We start with a nanobody of 123 residues, modelled against a Eubacteriales protein containing the putative catalytic core domain of the NTP pyrophosphohydrolase MazG.

Here is the target: MDIKAYEDFLQIVDSIAGSEMSFRYEVERERGYQIVKSAINEAKELGGFGERRIALENLLDILSEVGLFLSIEQINIADRAFGIPKNMNEEILIDYYKKNLVKN

And here is the starting binder: QVQLQESGGGLVQAGGSLRLSCTASGRTFGTRTVGWFRQAPGKDREFVAAITLKLDLTDNAGSVKGRFTISRDNAKNTVYLQMNSLKPEDTAVYYCAAGGSGLTREEEEFDYWGQGTQVTVSS

Here is the predicted structure of the unmutated complex.
Amino acid sequence: MDIKAYEDFLQIVDSIAGSEMSFRYEVERERGYQIVKSAINEAKELGGFGERRIALENLLDILSEVGLFLSIEQINIADRAFGIPKNMNEEILIDYYKKNLVKN
Amino acid sequence: QVQLQESGGGLVQAGGSLRLSCTASGRTFGTRTVGWFRQAPGKDREFVAAITLKLDLTDNAGSVKGRFTISRDNAKNTVYLQMNSLKPEDTAVYYCAAGGSGLTREEEEFDYWGQGTQVTVSS
Repeated sequence: MDIKAYEDFLQIVDSIAGSEMSFRYEVERERGYQIVKSAINEAKELGGFGERRIALENLLDILSEVGLFLSIEQINIADRAFGIPKNMNEEILIDYYKKNLVKN
Repeated sequence: QVQLQESGGGLVQAGGSLRLSCTASGRTFGTRTVGWFRQAPGKDREFVAAITLKLDLTDNAGSVKGRFTISRDNAKNTVYLQMNSLKPEDTAVYYCAAGGSGLTREEEEFDYWGQGTQVTVSS
């Protein structure tokens, strides 16, 4: 795992959680914000215990479920953080995000 | 791979109720959403309802809103479609589908499909 890319991605999501978020699906706006804020805090906690790969997977899983839009540059940072080779879950999450949840 | 098995279909009179079940088995990597679709004779398959598997977010097609409820039982790895106030127009083969992530209505985002169960609503 690329630890710098991992930390950069967490900082990006943390920054988004403090600003206006864009969602693909009809979820209550306040609930979506709360879900993302909770998810980034969980990821920071797991990463603090050294479980960075699990933290990133869980974070992306939650972000994709609420349909949070990211830029291609932002998701590429998460892609880089997993490194090569990716396991099956990591590949599926990144591919889904790039196809469905990218917005400029 | 995910294997999906629908059950609970059958013949029911208009105004009646049925509960469909979808039980998943096998590897569920990347599967975050379960949906129900239906196909009436001579028509395209259409979205009915979906539920997400981590957050339990739900979506229903307008034509079934207020009559159908999607839910799941975490302990049984089973998704339910409770169908109330059934109408002849609800007659179709109902398919359970599992796919990517998030609430989507698009067939193309569901990778695994059951064989379907017939629901027939008589007047």

Numbering is sequential along each chain, not by an antibody scheme. Every structure we discuss, and every gain, loss or tie, is a computational estimate rather than a measurement.

All three binding loops meet a largely helical surface. In CDR1, Phe29 rests on target Met88, and the binder's Arg32 forms a salt bridge with target Asp61. In CDR2, Lys54 pairs with that same aspartate, Thr52 and Leu55 hold target Glu65, and Leu57 leans on target Val66. In CDR3, Ser101, Leu103 and Glu109 reach the target's Arg24, Tyr25, Ser64 and Tyr96. This design is our first reference, meaning the best so far, on which the next variant is built.

## Variant 1: F29V and E109S

We begin with two loops at once. F29V shrinks the ring lying on target Met88, and E109S removes the glutamate that pairs with target Arg24 and hydrogen-bonds to target Tyr96. The variant is predicted to perform worse than the reference. The valine moves to target Asn89 and Ile92, and binder Arg27 takes over the methionine, but the serine only grazes target Arg24. The lost polar contacts may be the cost, though either swap could contribute.

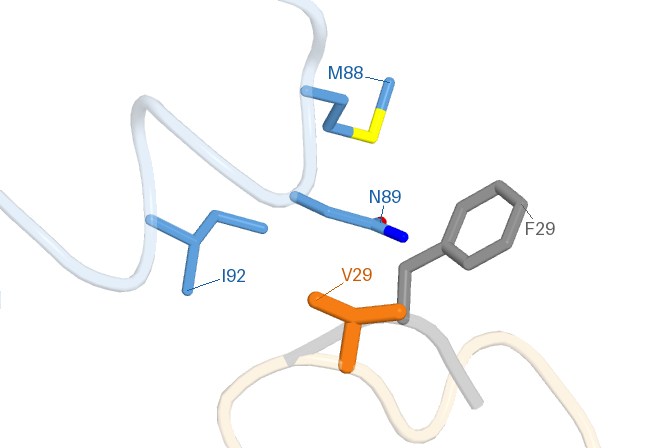
F29V, with the old side chain gray and the new one orange, beside target Met88, Asn89 and Ile92 in blue. Dashes in these pictures mark polar contacts in a single prediction; the text counts only contacts that most of the models share.

## Variant 2: T52I and L55E

Now to CDR2, where T52I and L55E replace two residues that press against target Glu65 and hydrogen-bond to it, Leu55 through backbone. Under these swaps, predicted binding is far worse. No reliable pose emerges. Plausibly, the target glutamate loses a hydroxyl partner and gains a repelling neighbour.

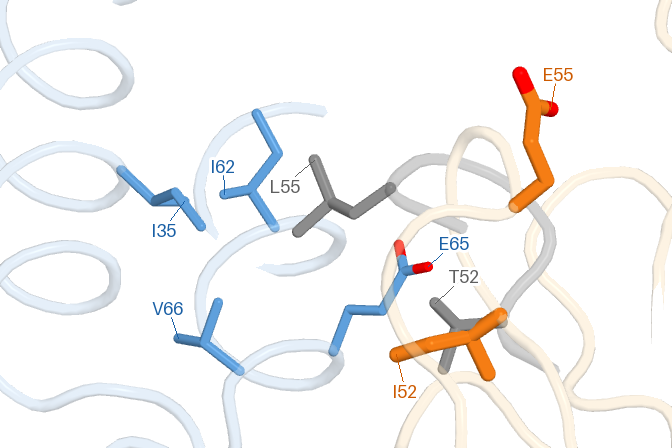
T52I and L55E laid onto the earlier pose, with target Ile35, Ile62, Glu65 and Val66.

## Variant 3: G102I and L103I

In CDR3, G102I enlarges a glycine that brushes target Tyr25, Ser64 and Glu65, while L103I reshapes the leucine on that tyrosine. The computed result is worse than the reference. The binder's placement becomes uncertain, perhaps because adjacent branched side chains restrict a loop that relied on glycine's flexibility.

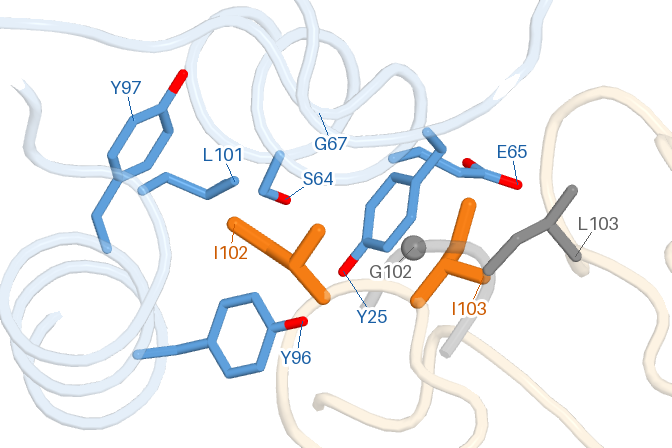
G102I and L103I laid onto the earlier pose, near target Tyr25, Ser64, Glu65 and Tyr96.

## Variant 4: G30M and K54E

G30M extends a CDR1 glycine that hardly reaches target Ile92, and K54E reverses the charge paired with target Asp61. This variant is expected to perform on par with the reference, which we keep. The methionine settles against target Ile92, while the glutamate loses the salt bridge and just skims target Glu65. A hydrophobic gain may offset an electrostatic loss, or neither may matter much.

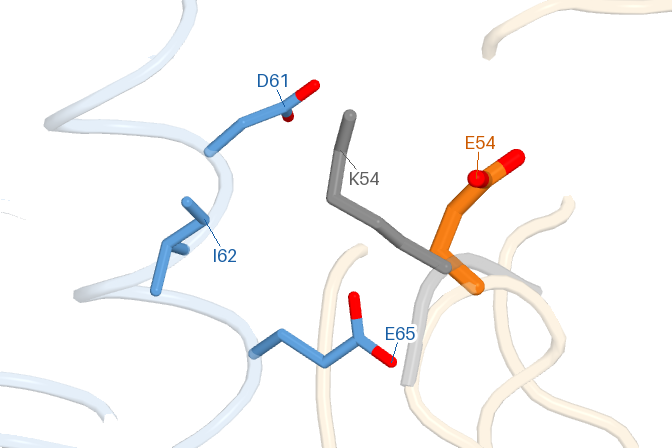
K54E beside target Asp61, Ile62 and Glu65.

## Variant 5: T52N and L103N

T52N changes the threonine bonded to target Glu65, and L103N makes the leucine on target Tyr25 polar. With this pair, modelled binding is far worse. We have no trustworthy pose to inspect. Asparagine can hydrogen-bond, but it probably reproduces neither threonine's geometry nor leucine's greasy surface.

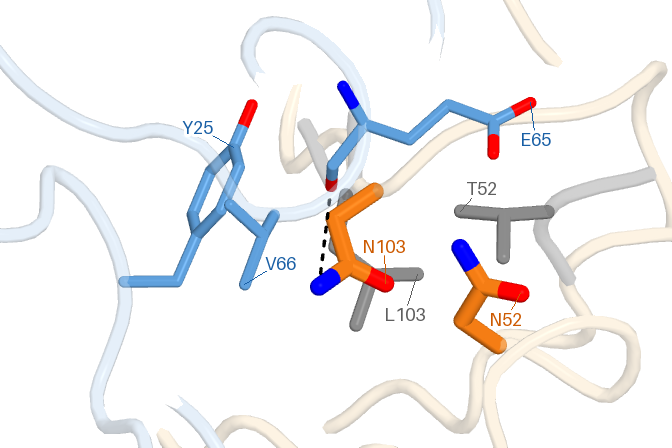
T52N and L103N with target Tyr25, Glu65 and Val66.

## Variant 6: G30L and T52R

G30L adds bulk at the glycine near target Ile92, while T52R puts a positive charge where threonine holds target Glu65. The prediction falls far below the reference, and the pose is unresolved. You might expect arginine to suit a glutamate, but it may simply be too long for this spot.

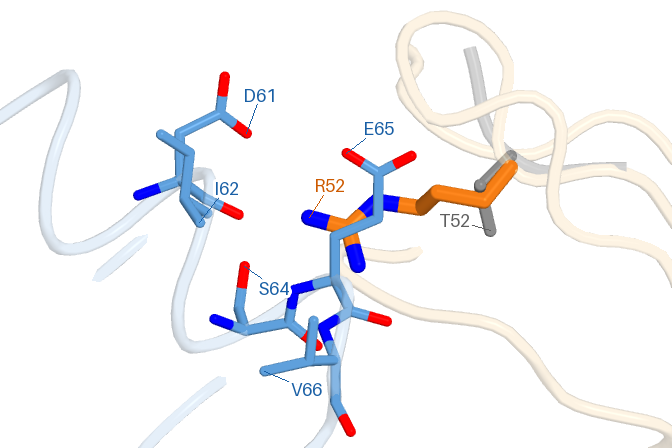
T52R laid onto the earlier pose, among target Asp61, Ile62, Ser64, Glu65 and Val66.

## Variant 7: F29I and L57D

F29I replaces the ring on target Met88, and L57D turns the leucine on target Val66 into an acid. The variant is predicted to perform far worse than the reference. It finds no convincing placement. Burying a charge against valine is a likely penalty, although the missing ring may count too.

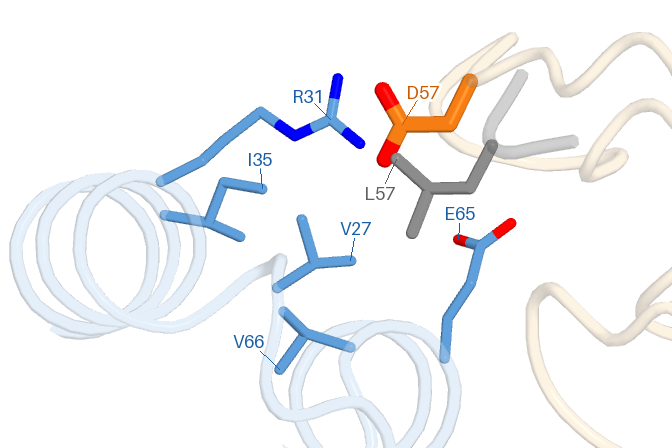
L57D near target Val27, Arg31, Ile35, Glu65 and Val66.

## Variant 8: L53H and K54R

L53H changes a CDR2 leucine that only grazes target Glu65, and K54R lengthens the side chain paired with target Asp61. Under these swaps, predicted binding is better, so this becomes the reference.

His53 packs against target Asp61 and hydrogen-bonds to it. Arg54 keeps the salt bridge, reaches target Ile62, hydrogen-bonds to target Asn58 and adds a backbone hydrogen bond with target Glu65. The binder's Arg32 loses its own salt bridge, but the wider CDR2 network seems to outweigh that.

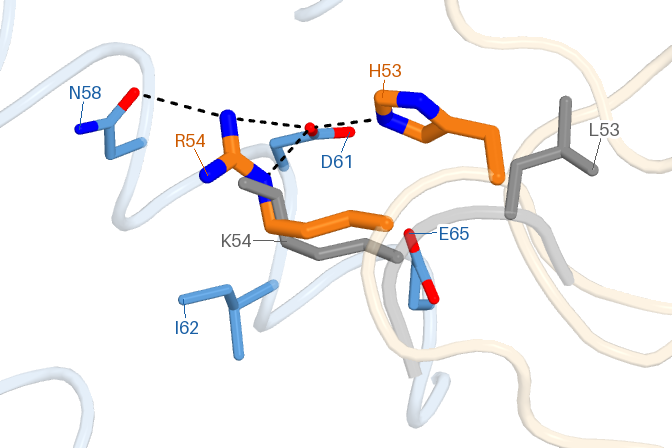
L53H and K54R with target Asn58, Asp61, Ile62 and Glu65.

## Variant 9: L57D and L103I

L57D replaces a leucine now resting on target Glu65, and L103I alters the one on target Tyr25. The computed outcome is worse than the reference. Asp57 forms a salt bridge with target Arg31, Ile103 keeps the tyrosine, and CDR1 gains contacts with target Asn89 and Ile92. Apparently these do not repay the lost leucine packing and the lost bond from binder Glu109 to target Tyr96.

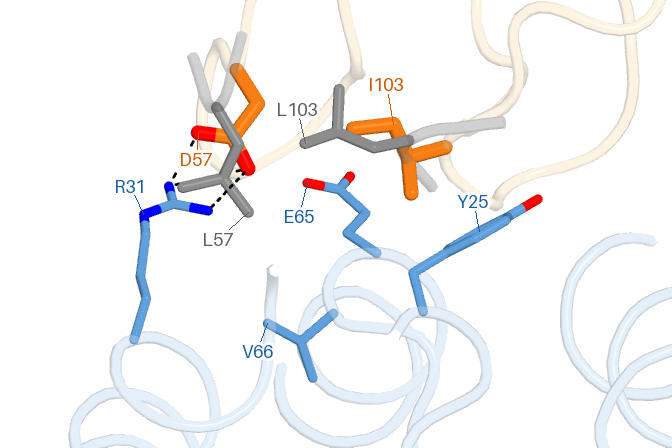
L57D and L103I with target Tyr25, Arg31, Glu65 and Val66.

## Variant 10: T31W and T52Y

Here two threonines become aromatics: T31W at the edge of target Ile92, and T52Y at the hydrogen bond to target Glu65. The variant is expected to perform far worse than the reference. Its pose is too uncertain to read, though crowding at binder position 52 is a reasonable guess.

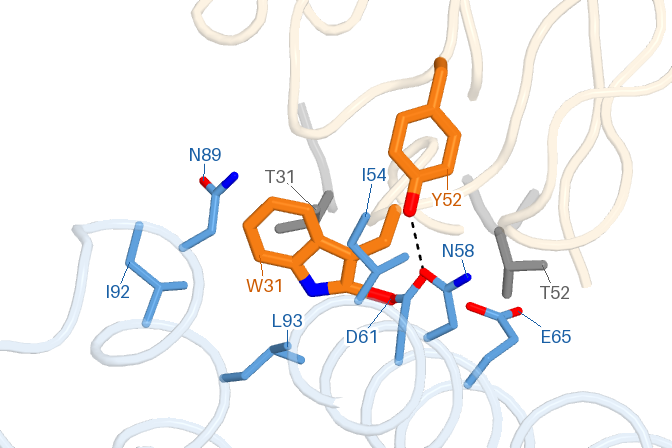
T31W and T52Y near target Asp61, Glu65, Asn89 and Ile92.

## Variant 11: L55F and S101I

L55F enlarges the leucine on target Glu65. S101I replaces a serine that hydrogen-bonds to target Ser64 and touches target Tyr96. With these swaps, modelled binding is far better, and we carry both forward.

Phe55 reaches target Ile35 and Ile62, keeps its hold on target Glu65 and adds a backbone hydrogen bond with target Arg31. Ile101 lies against target Ser64 and Tyr96. Binder Leu57 and Thr58 now engage target Glu28, although His53 loses its hydrogen bond and Arg54 lets go of target Asn58. Fuller hydrophobic packing probably explains the gain, but we cannot divide the credit.

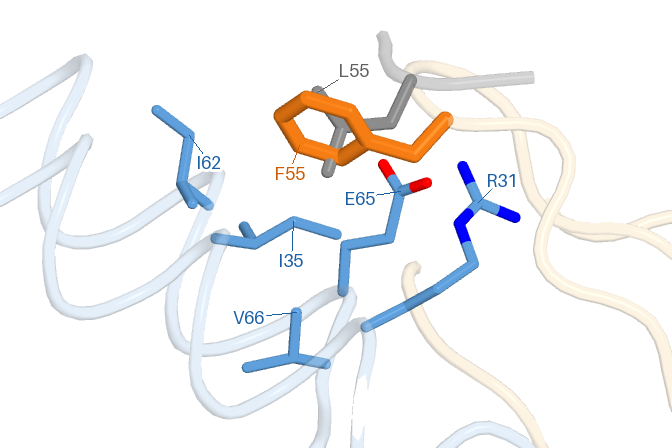
L55F among target Arg31, Ile35, Ile62, Glu65 and Val66.

## Variant 12: L57T and G100T

L57T shortens a leucine that now spans target Glu28, Arg31, Glu65 and Val66, while G100T changes a CDR3 glycine brushing target Tyr96. The prediction comes out far worse than the reference. Thr57 keeps only target Glu28, binder Thr58 loses its backbone bond there, and Thr100 remains peripheral. New contacts from binder Phe55, Ile101 and Leu103 seem unable to replace the leucine's reach.

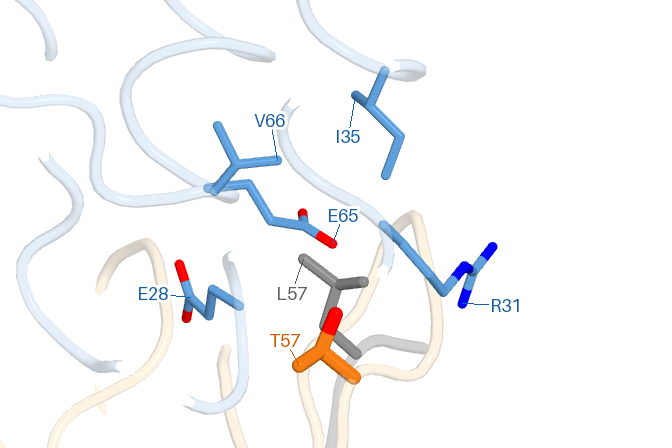
L57T with target Glu28, Arg31, Ile35, Glu65 and Val66.

## Variant 13: L57G and T104P

L57G removes that same broadly packed side chain altogether, and T104P replaces a CDR3 threonine lightly touching target Arg24 and Tyr25. The variant is predicted to perform far worse than the reference. No dependable pose remains. Glycine probably leaves a gap, and proline may distort its loop.

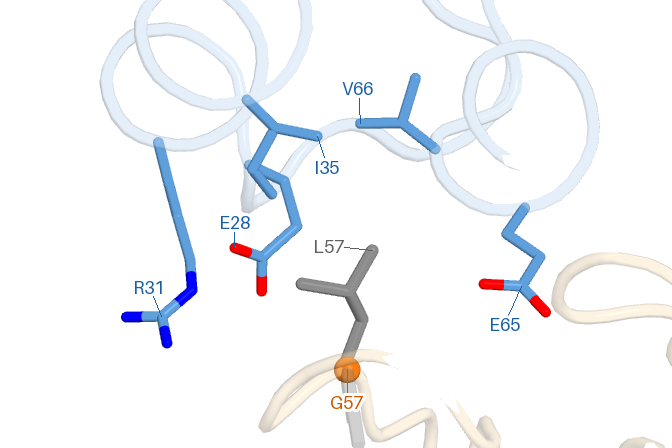
L57G beside target Glu28, Arg31, Ile35, Glu65 and Val66.

## Variant 14: I101V and L103N

I101V trims the isoleucine on target Ser64 and Tyr96. L103N replaces a leucine that, in this reference, only skims target Arg24, Tyr25, Val27 and Glu65. Under this pair, predicted binding is far worse.

Val101 keeps the target's Tyr96, adding a backbone bond, but loses its Ser64. Asn103 hydrogen-bonds to target Glu28 and, backbone to backbone, to target Ser64 and Glu65, while binder Thr58 loses its bond. The new hydrogen bonds may not cover the cost of shedding water and losing hydrophobic surface.

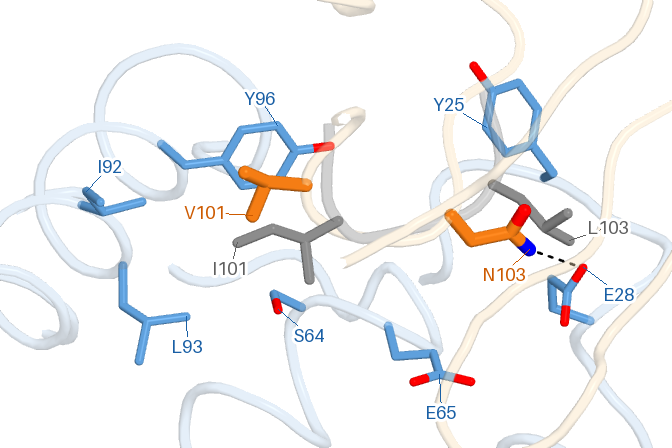
I101V and L103N near target Tyr25, Glu28, Ser64, Glu65 and Tyr96.

## Variant 15: T31I and V34M

Back in CDR1, T31I and V34M change residues with no persistent target contact. The computed result is better than the reference, and both swaps stay. Neither new side chain holds the target either, but binder Arg32 regains its salt bridge with target Asp61 and hydrogen-bonds to target Asn89. The effect may be indirect, through the loop's shape.

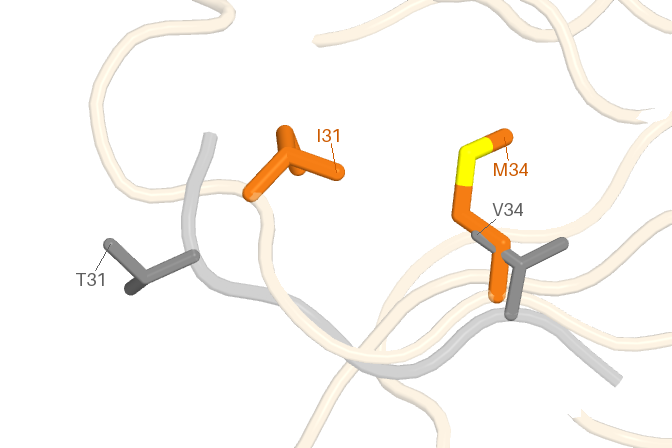
T31I and V34M, with no target residue close enough to draw.

## Variant 16: F55V and L57F

F55V removes the ring on target Ile35, Ile62 and Glu65, while L57F adds one where leucine meets target Glu28, Arg31, Ile35, Glu65 and Val66. The variant is expected to perform far worse than the reference. Val55 retains the backbone bonds and both isoleucines, and Phe57 gains target Gly32 but leaves target Glu28. Neither now packs against target Glu65, which suggests that it matters where the bulk sits.

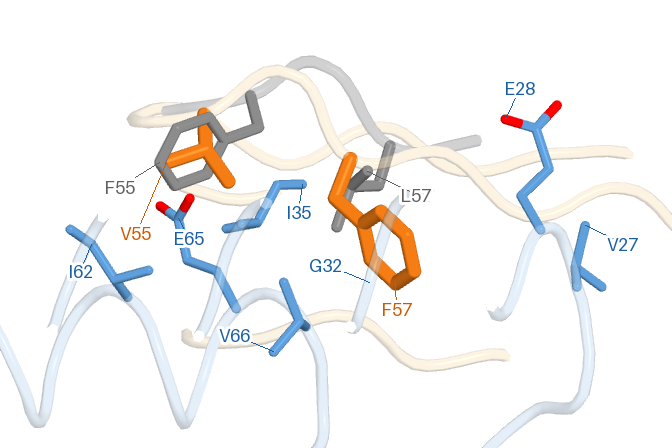
F55V and L57F among target Glu28, Gly32, Ile35, Ile62, Glu65 and Val66.

## Variant 17: T52N and L103V

T52N again replaces the threonine bonded to target Glu65, and L103V shortens the leucine on target Tyr25. With these swaps, modelled binding is far worse. Val103 keeps the tyrosine, but Asn52 scarcely reaches the glutamate. The pose shifts, binder Arg54 and Phe55 lose their backbone bonds to that glutamate, and Arg32 loses its bond to target Asn89. Thr52 may therefore help position its whole loop.

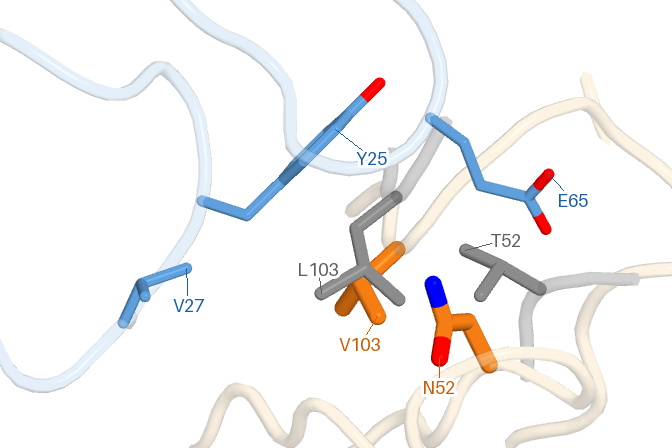
T52N and L103V with target Tyr25, Val27 and Glu65.

## Variant 18: D59R and G100D

D59R reverses the charge of a CDR2 aspartate lying on target Val27, and G100D puts an acid at a glycine with no lasting target contact. The prediction lands far below the reference. Without a reliable pose, contacts cannot tell us why.

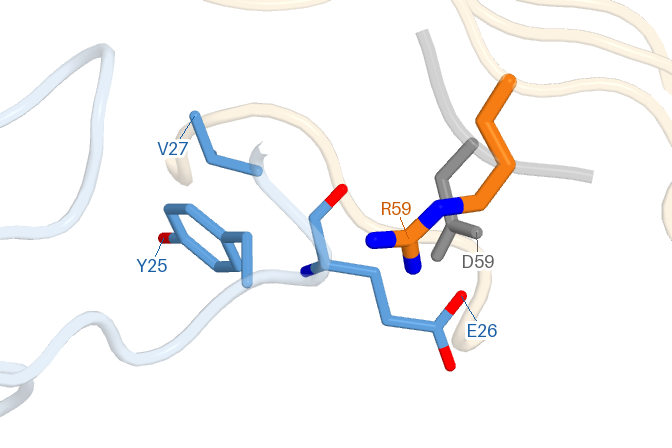
D59R beside target Tyr25, Glu26 and Val27.

## The final design

Our overall best is variant 15, carrying T31I, V34M, L53H, K54R, L55F and S101I. It is predicted to bind far better than the start, with a confidently modelled interface.

Here is its sequence: QVQLQESGGGLVQAGGSLRLSCTASGRTFGIRTMGWFRQAPGKDREFVAAITHRFDLTDNAGSVKGRFTISRDNAKNTVYLQMNSLKPEDTAVYYCAAGGIGLTREEEEFDYWGQGTQVTVSS

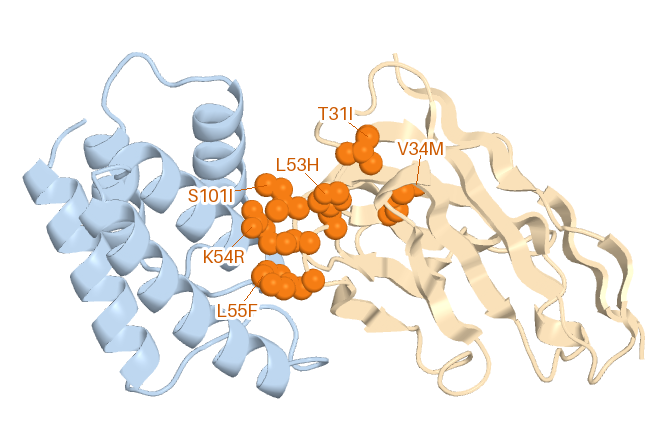
The final complex, with the target pale blue, the binder pale orange and side chains that differ from the start as orange spheres.

So what does this target want? The swaps came in pairs, so lessons about single positions are inferences. The predictions favor a CDR2 fitted around target Glu65. That means a small hydroxyl-bearing Thr52, an aromatic Phe55 reaching target Ile35 and Ile62, and a hydrophobic Leu57 spanning target Glu28, Arg31, Ile35 and Val66. Binder Thr58 and Asp59 extend this surface along the target's loop.

Near target Asp61, they favor the binder's His53 and Arg54 together, supported by Arg32, with hydrophobic Ile31 and Met34 perhaps shaping CDR1 and Phe29 resting on target Met88. In CDR3, they favor hydrophobic Ile101 and Leu103 against the target's Tyr96 and Tyr25, and acidic Glu109 opposite its Arg24.

Above all, the predictions argue against replacing the binder's Thr52 or Leu57, since every variant that did so lost ground. They also discourage changing its Leu103, shrinking its Phe55 or Ile101, filling in its Gly100 or Gly102, and giving up well-fitted hydrophobic packing for an extra salt bridge or hydrogen bond.